# Reshaping a nanobody's interface with ribonuclease VapC

The target, ribonuclease VapC from Acidobacteriota: MSVGRKPSVSSPVVLDTSAIVALLDEEPGADLVRSVIFNAAISAVTLAEAYSILSKRGQDGIAALSEIRFAIEHVIPFTEDQAETAGALRGPTKHAGLSLGDRACIALAIALGVELYTADRIWATLNLPCTIKLIR

The starting binder, a nanobody: QVQLQESGGGLVQPGGSLRLSCAASGSTDSIINMGWYRQAPGKQREQVATIASDGSTIYADSVKGRFTISRDNAKNTVYLQMNSLKPEDTAVYYCNAGWRLPGYRTAESWGQGTQVTVSS

Backbone model:
């Protein structure tokens, strides 16, 4: 029985694909992702990207992602409003090579007003309209 | 260009309820999210609940199941229904709106803050 445990007073966050993979592969930053995953949202596009990457590892990759999917509180649809934001982000981010999936993740963080957790250091350099939290 | 007016704070006993309101004015068509933050003495401001323009909602872990954010689009107003209040909910509550500037840039607007005190 967990007596005396203080509730965490943490804000919800968005995770990108690199944060999810870092957790699955026990990369540096995995502990931070683990600490926030039960209060995290991801874009449905991010989920698709994660499944695509992990499907190349066969059934073990898919099974591992499915376990983490259980822990993720919110998978948020990619909406028309988010699509407009993702489109507007192309110009400011094309020099860094951000894909549509990356911009969909950023669009979700903007839409929800939350920090975006990523392993990709170049995102922190882009002066994005959401707060970037590096997991490592 | 977006102004926010909060109301509804006050003193309440543990287990009680309050409803906060935040009315937005100005460039309200540019709003991409609205929500509530709180700051207790000696602590950093934390996000409590946010509702995006598509109706998606998120909550801080500490308020899930007790607080509900909702929106009345006709009035450009969001509400925070706070039930089962606890002493640790005592804080100044701030309304926040994220809104779009031209292009991909955004801005924020904050309300003045309203005190919520939960004590016997």
């Amino acid at each position: 029985m967990s007596v005396g445990r203080k509730p965490s007073v943490s804000s919800p966050v968005v995770l990108d694909t690199s944060a999810i993979v870092a957790l699955l592969d026990e990369e540096p930053g995995a502990d931070l992702v683990r600490s926030v995953i039960f209060n995290a949202a991801i874009s449905a596009v991010t989920l698709a990207e994660a499944y695509s990457i992990l499907s190349k590892r066969g059934q073990d990759g898919i099974a591992a992602l499915s376990e983490i999917r259980f822990a993720i509180e919110h998978v948020i649809p990619f909406t028309e409003d988010q699509a407009e934001t993702a489109g507007a982000l192309r110009g400011p981010t094309k020099h860094a090579g951000l894909s549509l999936g990356d911009r969909a993740c950023i669009a979700l963080a903007i839409a929800l007003g939350v920090e975006l957790y990523t392993a990709d250091r170049i995102w922190a350099t882009l002066n994005l309209p959401c707060t970037i939290k590096l997991i490592r | 260009q977006v102004q926010l007016q909060e109301s509804g704070g006050g003193l309440v006993q543990p287990g009680g309820s309050l409803r906060l309101s935040c009315a937005a004015s100005g460039s309200t068509d540019s709003i991409i999210n609205m929500g509530w933050y709180r700051q207790a003495p000696g602590k950093q401001r934390e996000q409590v609940a946010t509702i995006a323009s598509d109706g998606s909602t998120i909550y801080a872990d500490s308020v899930k199941g007790r607080f509900t954010i909702s929106r009345d689009n006709a009035k450009n107003t969001v509400y925070l229904q706070m039930n089962s209040l606890k002493p640790e909910d005592t804080a100044v509550y701030y309304c926040n709106a994220g809104w779009r500037l031209p292009g991909y840039r955004t801005a924020e607007s904050w309300g003045q803050g309203t005190q919520v005190t939960v004590s016997s």

The site combines greasy target side chains (Pro12, Leu112, Pro92, Pro129), exposed backbone from Ile110 to Gly113, and the acids Glu73 and Asp81. The nanobody meets it with all three CDR loops and part of its framework. Residues are numbered sequentially along each chain, not by an antibody scheme. All structures and binding effects here are predictions; nothing has been measured.

## CDR1 and CDR2

Do Ile32Trp and Asn33Ile in CDR1 make the nanobody a better binder? No, it is predicted to be a far worse one. Binder Asn33 hydrogen-bonds to the backbone of target Ile110 and Ala111, which Ile32 only grazes. The variant cannot be placed reliably on the target. Isoleucine's side chain cannot form those bonds and tryptophan may be too bulky, so either mutation could be responsible.

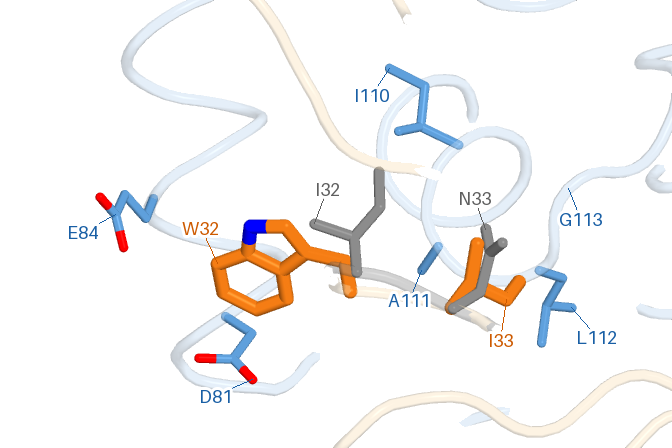
Ile32Trp and Asn33Ile overlaid on the earlier pose, with old side chains gray, new ones orange, and target residues, including Ile110 and Ala111, blue. The close-ups each come from a single predicted structure, whose polar contacts are dashed; only those that persist from model to model count as bonds in the text.

Would Ser53Asp with Asp54Glu in CDR2 bind more weakly than the starting design, or more strongly? Much more weakly, by prediction. Binder Ser53 hydrogen-bonds to target Asp81 and Asp54 rests on target Thr79, but the variant has no dependable pose. A new negative charge beside Asp81 plausibly causes repulsion, and the longer glutamate may add to it.

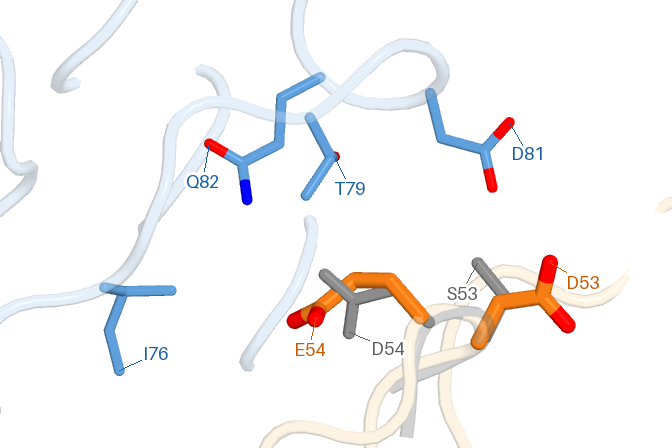
Ser53Asp and Asp54Glu near target Thr79, Asp81 and Gln82.

Does Ile58Val in CDR2 make the association less stable? No, the modelled association becomes more stable, and this variant becomes the working design. Valine sits against target Pro12 and Leu112 just as isoleucine does, while binder Asp61 gains contact with target Asn39. The smaller side chain may let the neighbouring framework settle closer.

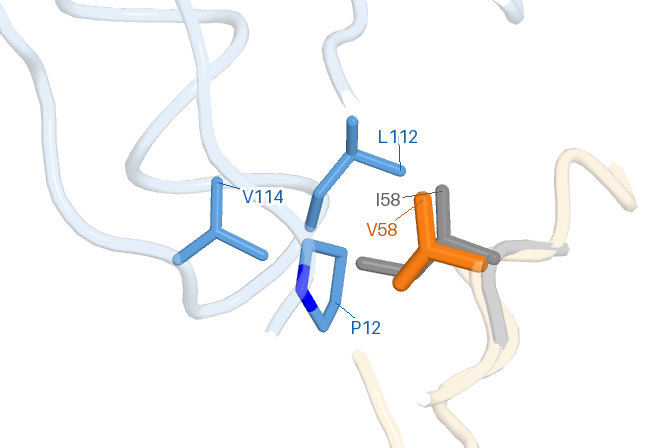
Ile58Val beside target Pro12, Leu112 and Val114.

Do Ser56Leu and Tyr59Lys in CDR2 make a better binder? No, predicted binding is worse. Leucine keeps serine's contact with target Ile76 and also reaches target Leu112. Position 59 retains its backbone hydrogen bond to target Asn39, but binder Asp54 comes off target Thr79. That shift or the missing aromatic ring may outweigh the added packing.

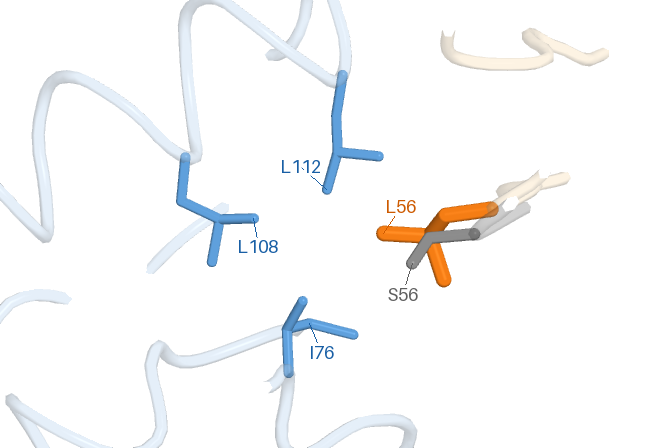
Ser56Leu beside target Ile76, Leu108 and Leu112.

## The CDR3 loop

Would Tyr104Asn bind more weakly than the working design, or more strongly? Far weaker binding is expected. The tyrosine lies across target Ala88, Leu89, Pro92 and Pro129, and with asparagine no convincing complex emerges. A small polar amide probably cannot cover this nonpolar patch as a broad ring does.

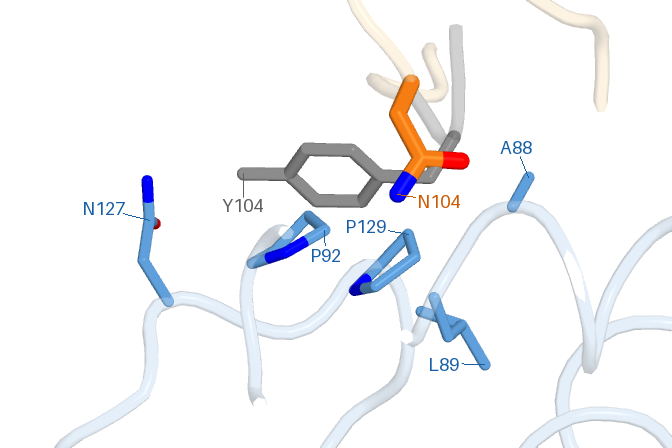
Tyr104Asn facing target Ala88, Leu89, Pro92 and Pro129.

Do Arg100His and Tyr104His make the association less stable? Yes, it is computed to be much less stable. Binder Arg100 hydrogen-bonds to target Thr85, next to the patch that Tyr104 covers. With both replaced, the pose becomes uncertain. Histidine is shorter than arginine and smaller and more polar than tyrosine, so it may fall short at either position.

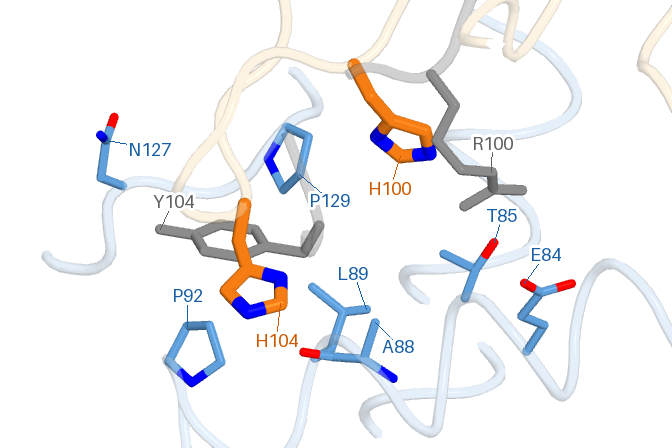
Arg100His and Tyr104His near target Thr85, Ala88 and Pro92.

Does Gly103Val improve the binder? No, the prediction is far worse. The glycine only brushes target Ala88, and the valine variant has no clear placement. So faint a contact explains little. The loop may need glycine's backbone freedom to position the neighbouring Tyr104.

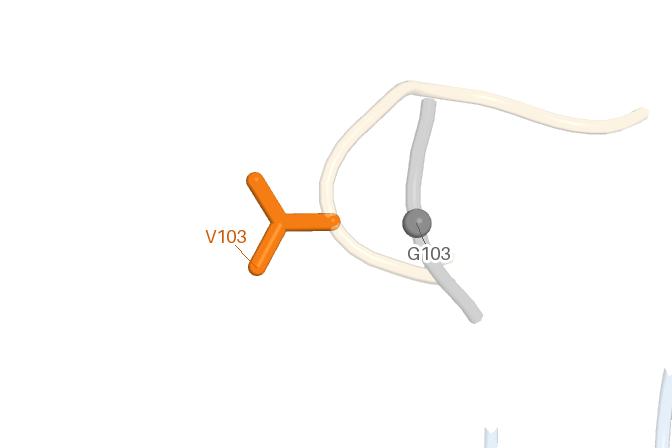
Gly103Val, with no target residue close enough to be drawn.

## CDR2 and CDR3 across the site

Would Val58Leu in CDR2 with Thr106Val in CDR3 weaken binding or strengthen it? The pair is predicted to strengthen it, and both mutations enter the working design. Leu58 keeps target Pro12 and trades target Leu112 for Ala41 and His74. Val106 rests on target Pro129 as threonine does, with a methyl replacing the hydroxyl.

Binder Asn33 and Thr50 now lie against target Leu112, and Thr50 also hydrogen-bonds to its backbone. In exchange, the hydrogen bonds from Asn33 to target Ala111 and from Ser53 to target Asp81 disappear, as does Asp54's packing against target Thr79. Better nonpolar fit seems to outweigh these losses, though neither mutation can be credited alone.

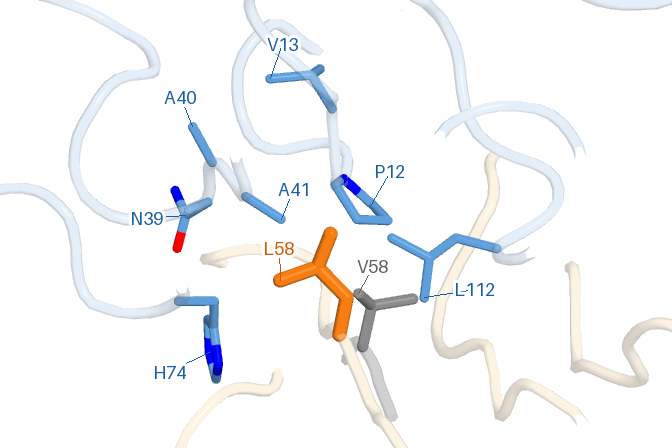
Val58Leu among target Pro12, Ala41, His74 and Leu112.

Do Asp54Leu and Ser56Val in CDR2 destabilize the association? Yes, severely, according to the prediction. Binder Asp54 now only skims target Thr79, and Ser56 skims target Ile76 and Leu112, yet the variant finds no reliable pose. These light contacts do not explain the drop. Perhaps the aspartate helps shape the CDR2 turn.

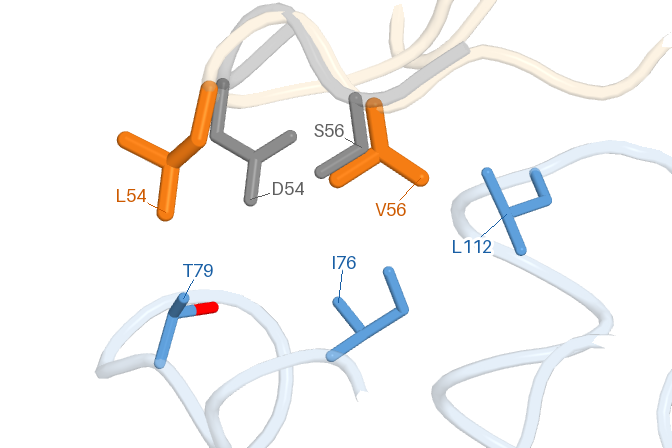
Asp54Leu and Ser56Val overlaid on the earlier pose, near target Ile76, Thr79 and Leu112.

Does Tyr59Phe in CDR2 make a better binder? No, predicted binding is about the same, and tyrosine stays. Either ring makes only glancing contact with target Ser10, Pro12 and Asn39, which suggests that the hydroxyl contributes little.

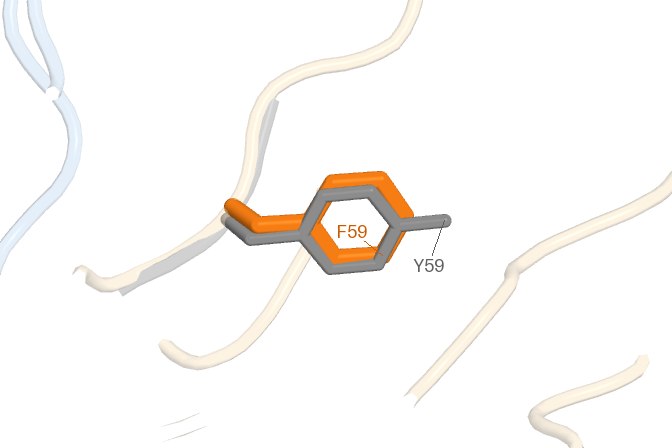
Tyr59Phe, with no target residue near enough to appear.

Would Asp54Tyr with Leu58Tyr bind more weakly or more strongly? Much more weakly, the prediction says. Binder Leu58 fits against target Pro12, Ala41 and His74, while Asp54 grazes target Thr79. With the two tyrosines, the nanobody has no well-defined position. A ring may overfill the space at 58, or the change at 54 may disturb the loop.

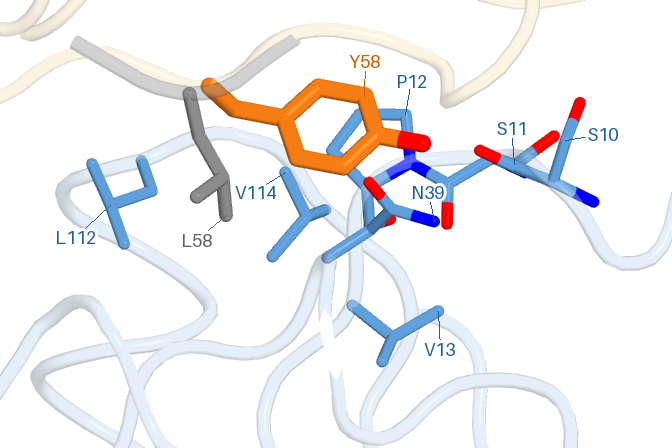
Leu58Tyr overlaid on the earlier pose, near target Pro12, Asn39 and Leu112.

Do Leu58Arg and Tyr104Arg make the association less stable? Yes, the computed loss is large. Both original residues cover mostly nonpolar surface, Leu58 around target Pro12 and Tyr104 around target Pro92, and no credible pose remains without them. Burying a charge is likely costly at either patch, and losing the tyrosine could be enough, given the Tyr104Asn round.

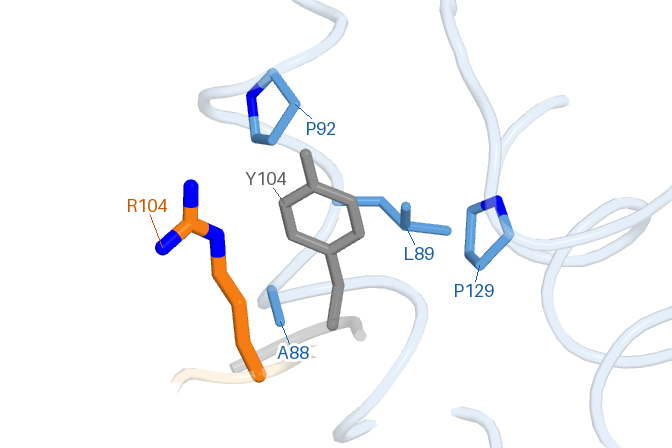
Tyr104Arg overlaid on the earlier pose, near target Ala88, Leu89, Pro92 and Pro129.

Do Ser56Ile and Tyr59Trp in CDR2 make a better binder? Yes, they are predicted to, and both join the working design. Glancing contacts become real packing, Ile56 against target Ile76 and Trp59 against target His74. Binder Ala52 also meets target Ala111, Gln47 gains a backbone hydrogen bond to target Ser11, and Asp54 hydrogen-bonds to target Thr79. Binder Asp61, Lys64 and Arg100 lose hydrogen bonds to target Ser10, Phe38 and Thr85, respectively.

The larger side chains plausibly fill gaps. Greasiness at 56 is no guarantee, however: leucine and valine there belong to losing pairs, so shape or the accompanying mutation presumably matters.

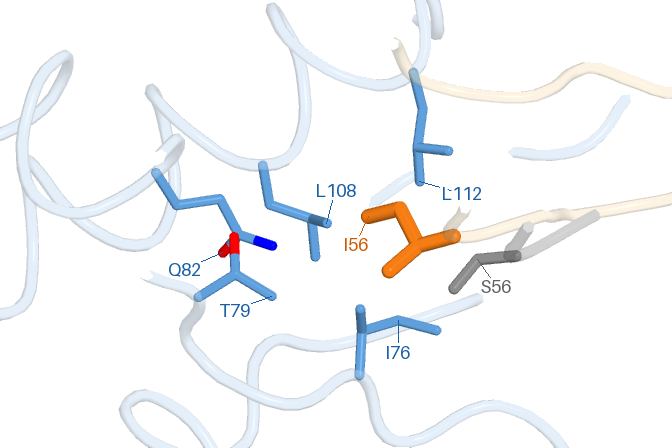
Ser56Ile beside target Ile76, Thr79 and Leu112.

Would Thr50Arg in CDR2 bind more weakly or more strongly? Probably neither; the predictions are roughly equal, and threonine is kept. Both residues lie against target Leu112 and hydrogen-bond to its backbone, so arginine appears to do the same job. Binder Asp61 no longer sits close to the like-charged target Glu73, but this brings no net gain.

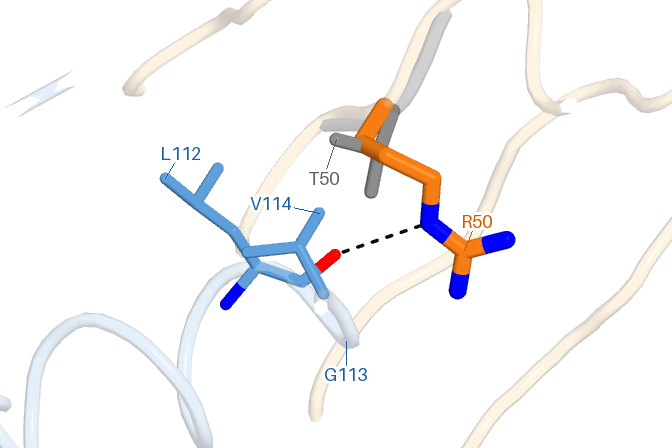
Thr50Arg beside target Leu112, Gly113 and Val114.

Do Asp54Pro in CDR2 and Arg105Gln in CDR3 make the association less stable? Yes, the modelled complex is far less stable. Proline removes a negative charge near target Asp81 but gives up the hydrogen bond to target Thr79. Position 105 stays peripheral, brushing target Pro129 and now Asn127.

Binder Tyr104 gains packing with target Leu89 and Pro129, but Asn33 leaves target Leu112, Ala52 leaves target Ala111, and Gln47 loses its hydrogen bond to target Gly113. Proline may distort CDR2 and tilt the nanobody, although this round does not isolate it.

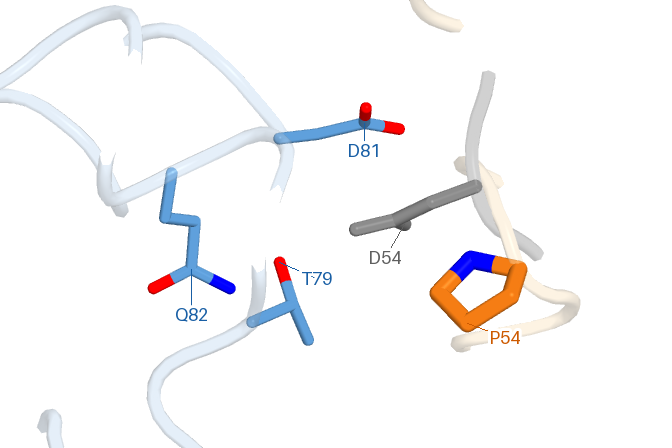
Asp54Pro near target Thr79, Asp81 and Gln82.

Does Glu108Leu in CDR3 make a better binder? No, it is expected to be a worse one. Neither side chain touches the target consistently, although binder Asp61 loses its packing against target Phe38. The contacts offer no direct explanation.

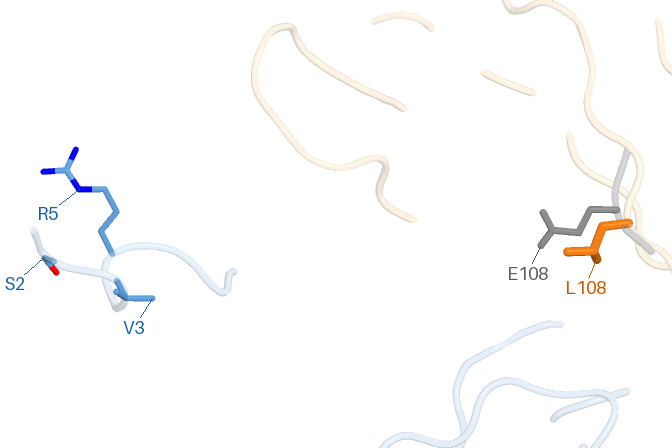
Glu108Leu with target Ser2, Val3 and Arg5.

## The whole interface

The best design carries Ser56Ile, Ile58Leu, Tyr59Trp and Thr106Val. It has a confidently modelled interface and is predicted to bind far better than the starting nanobody.

Its sequence: QVQLQESGGGLVQPGGSLRLSCAASGSTDSIINMGWYRQAPGKQREQVATIASDGITLWADSVKGRFTISRDNAKNTVYLQMNSLKPEDTAVYYCNAGWRLPGYRVAESWGQGTQVTVSS

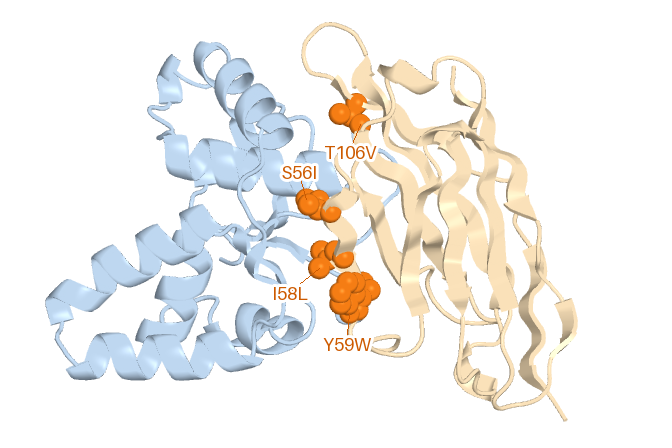
The final complex, with the target pale blue, the binder pale orange, and side chains that differ from the start as orange spheres.

What does this target want from a binder? The predictions favor well-fitted nonpolar side chains in CDR2: leucine at 58 against target Pro12, Ala41, His74 and Leu112, together with isoleucine at 56 on target Ile76 and tryptophan at 59 on target His74. In CDR3 they favor tyrosine at 104 over target Ala88 and Pro92, with glycine before it. Valine at 106 covers target Pro129, though it is tested only alongside Leu58.

Polar contacts surround this packing in the model. Binder Asn33, Gln47 and Thr50 hydrogen-bond to the target backbone between Ile110 and Gly113, Asp54 bonds to target Thr79, and Lys64 forms a salt bridge with target Glu73.

The predictions argue against shrinking Tyr104, enlarging Gly103 or placing leucine at 108. On evidence from paired mutations only, they also disfavor replacing Asp54, adding an acid at 53, putting tyrosine or arginine at 58, and combining tryptophan at 32 with isoleucine at 33.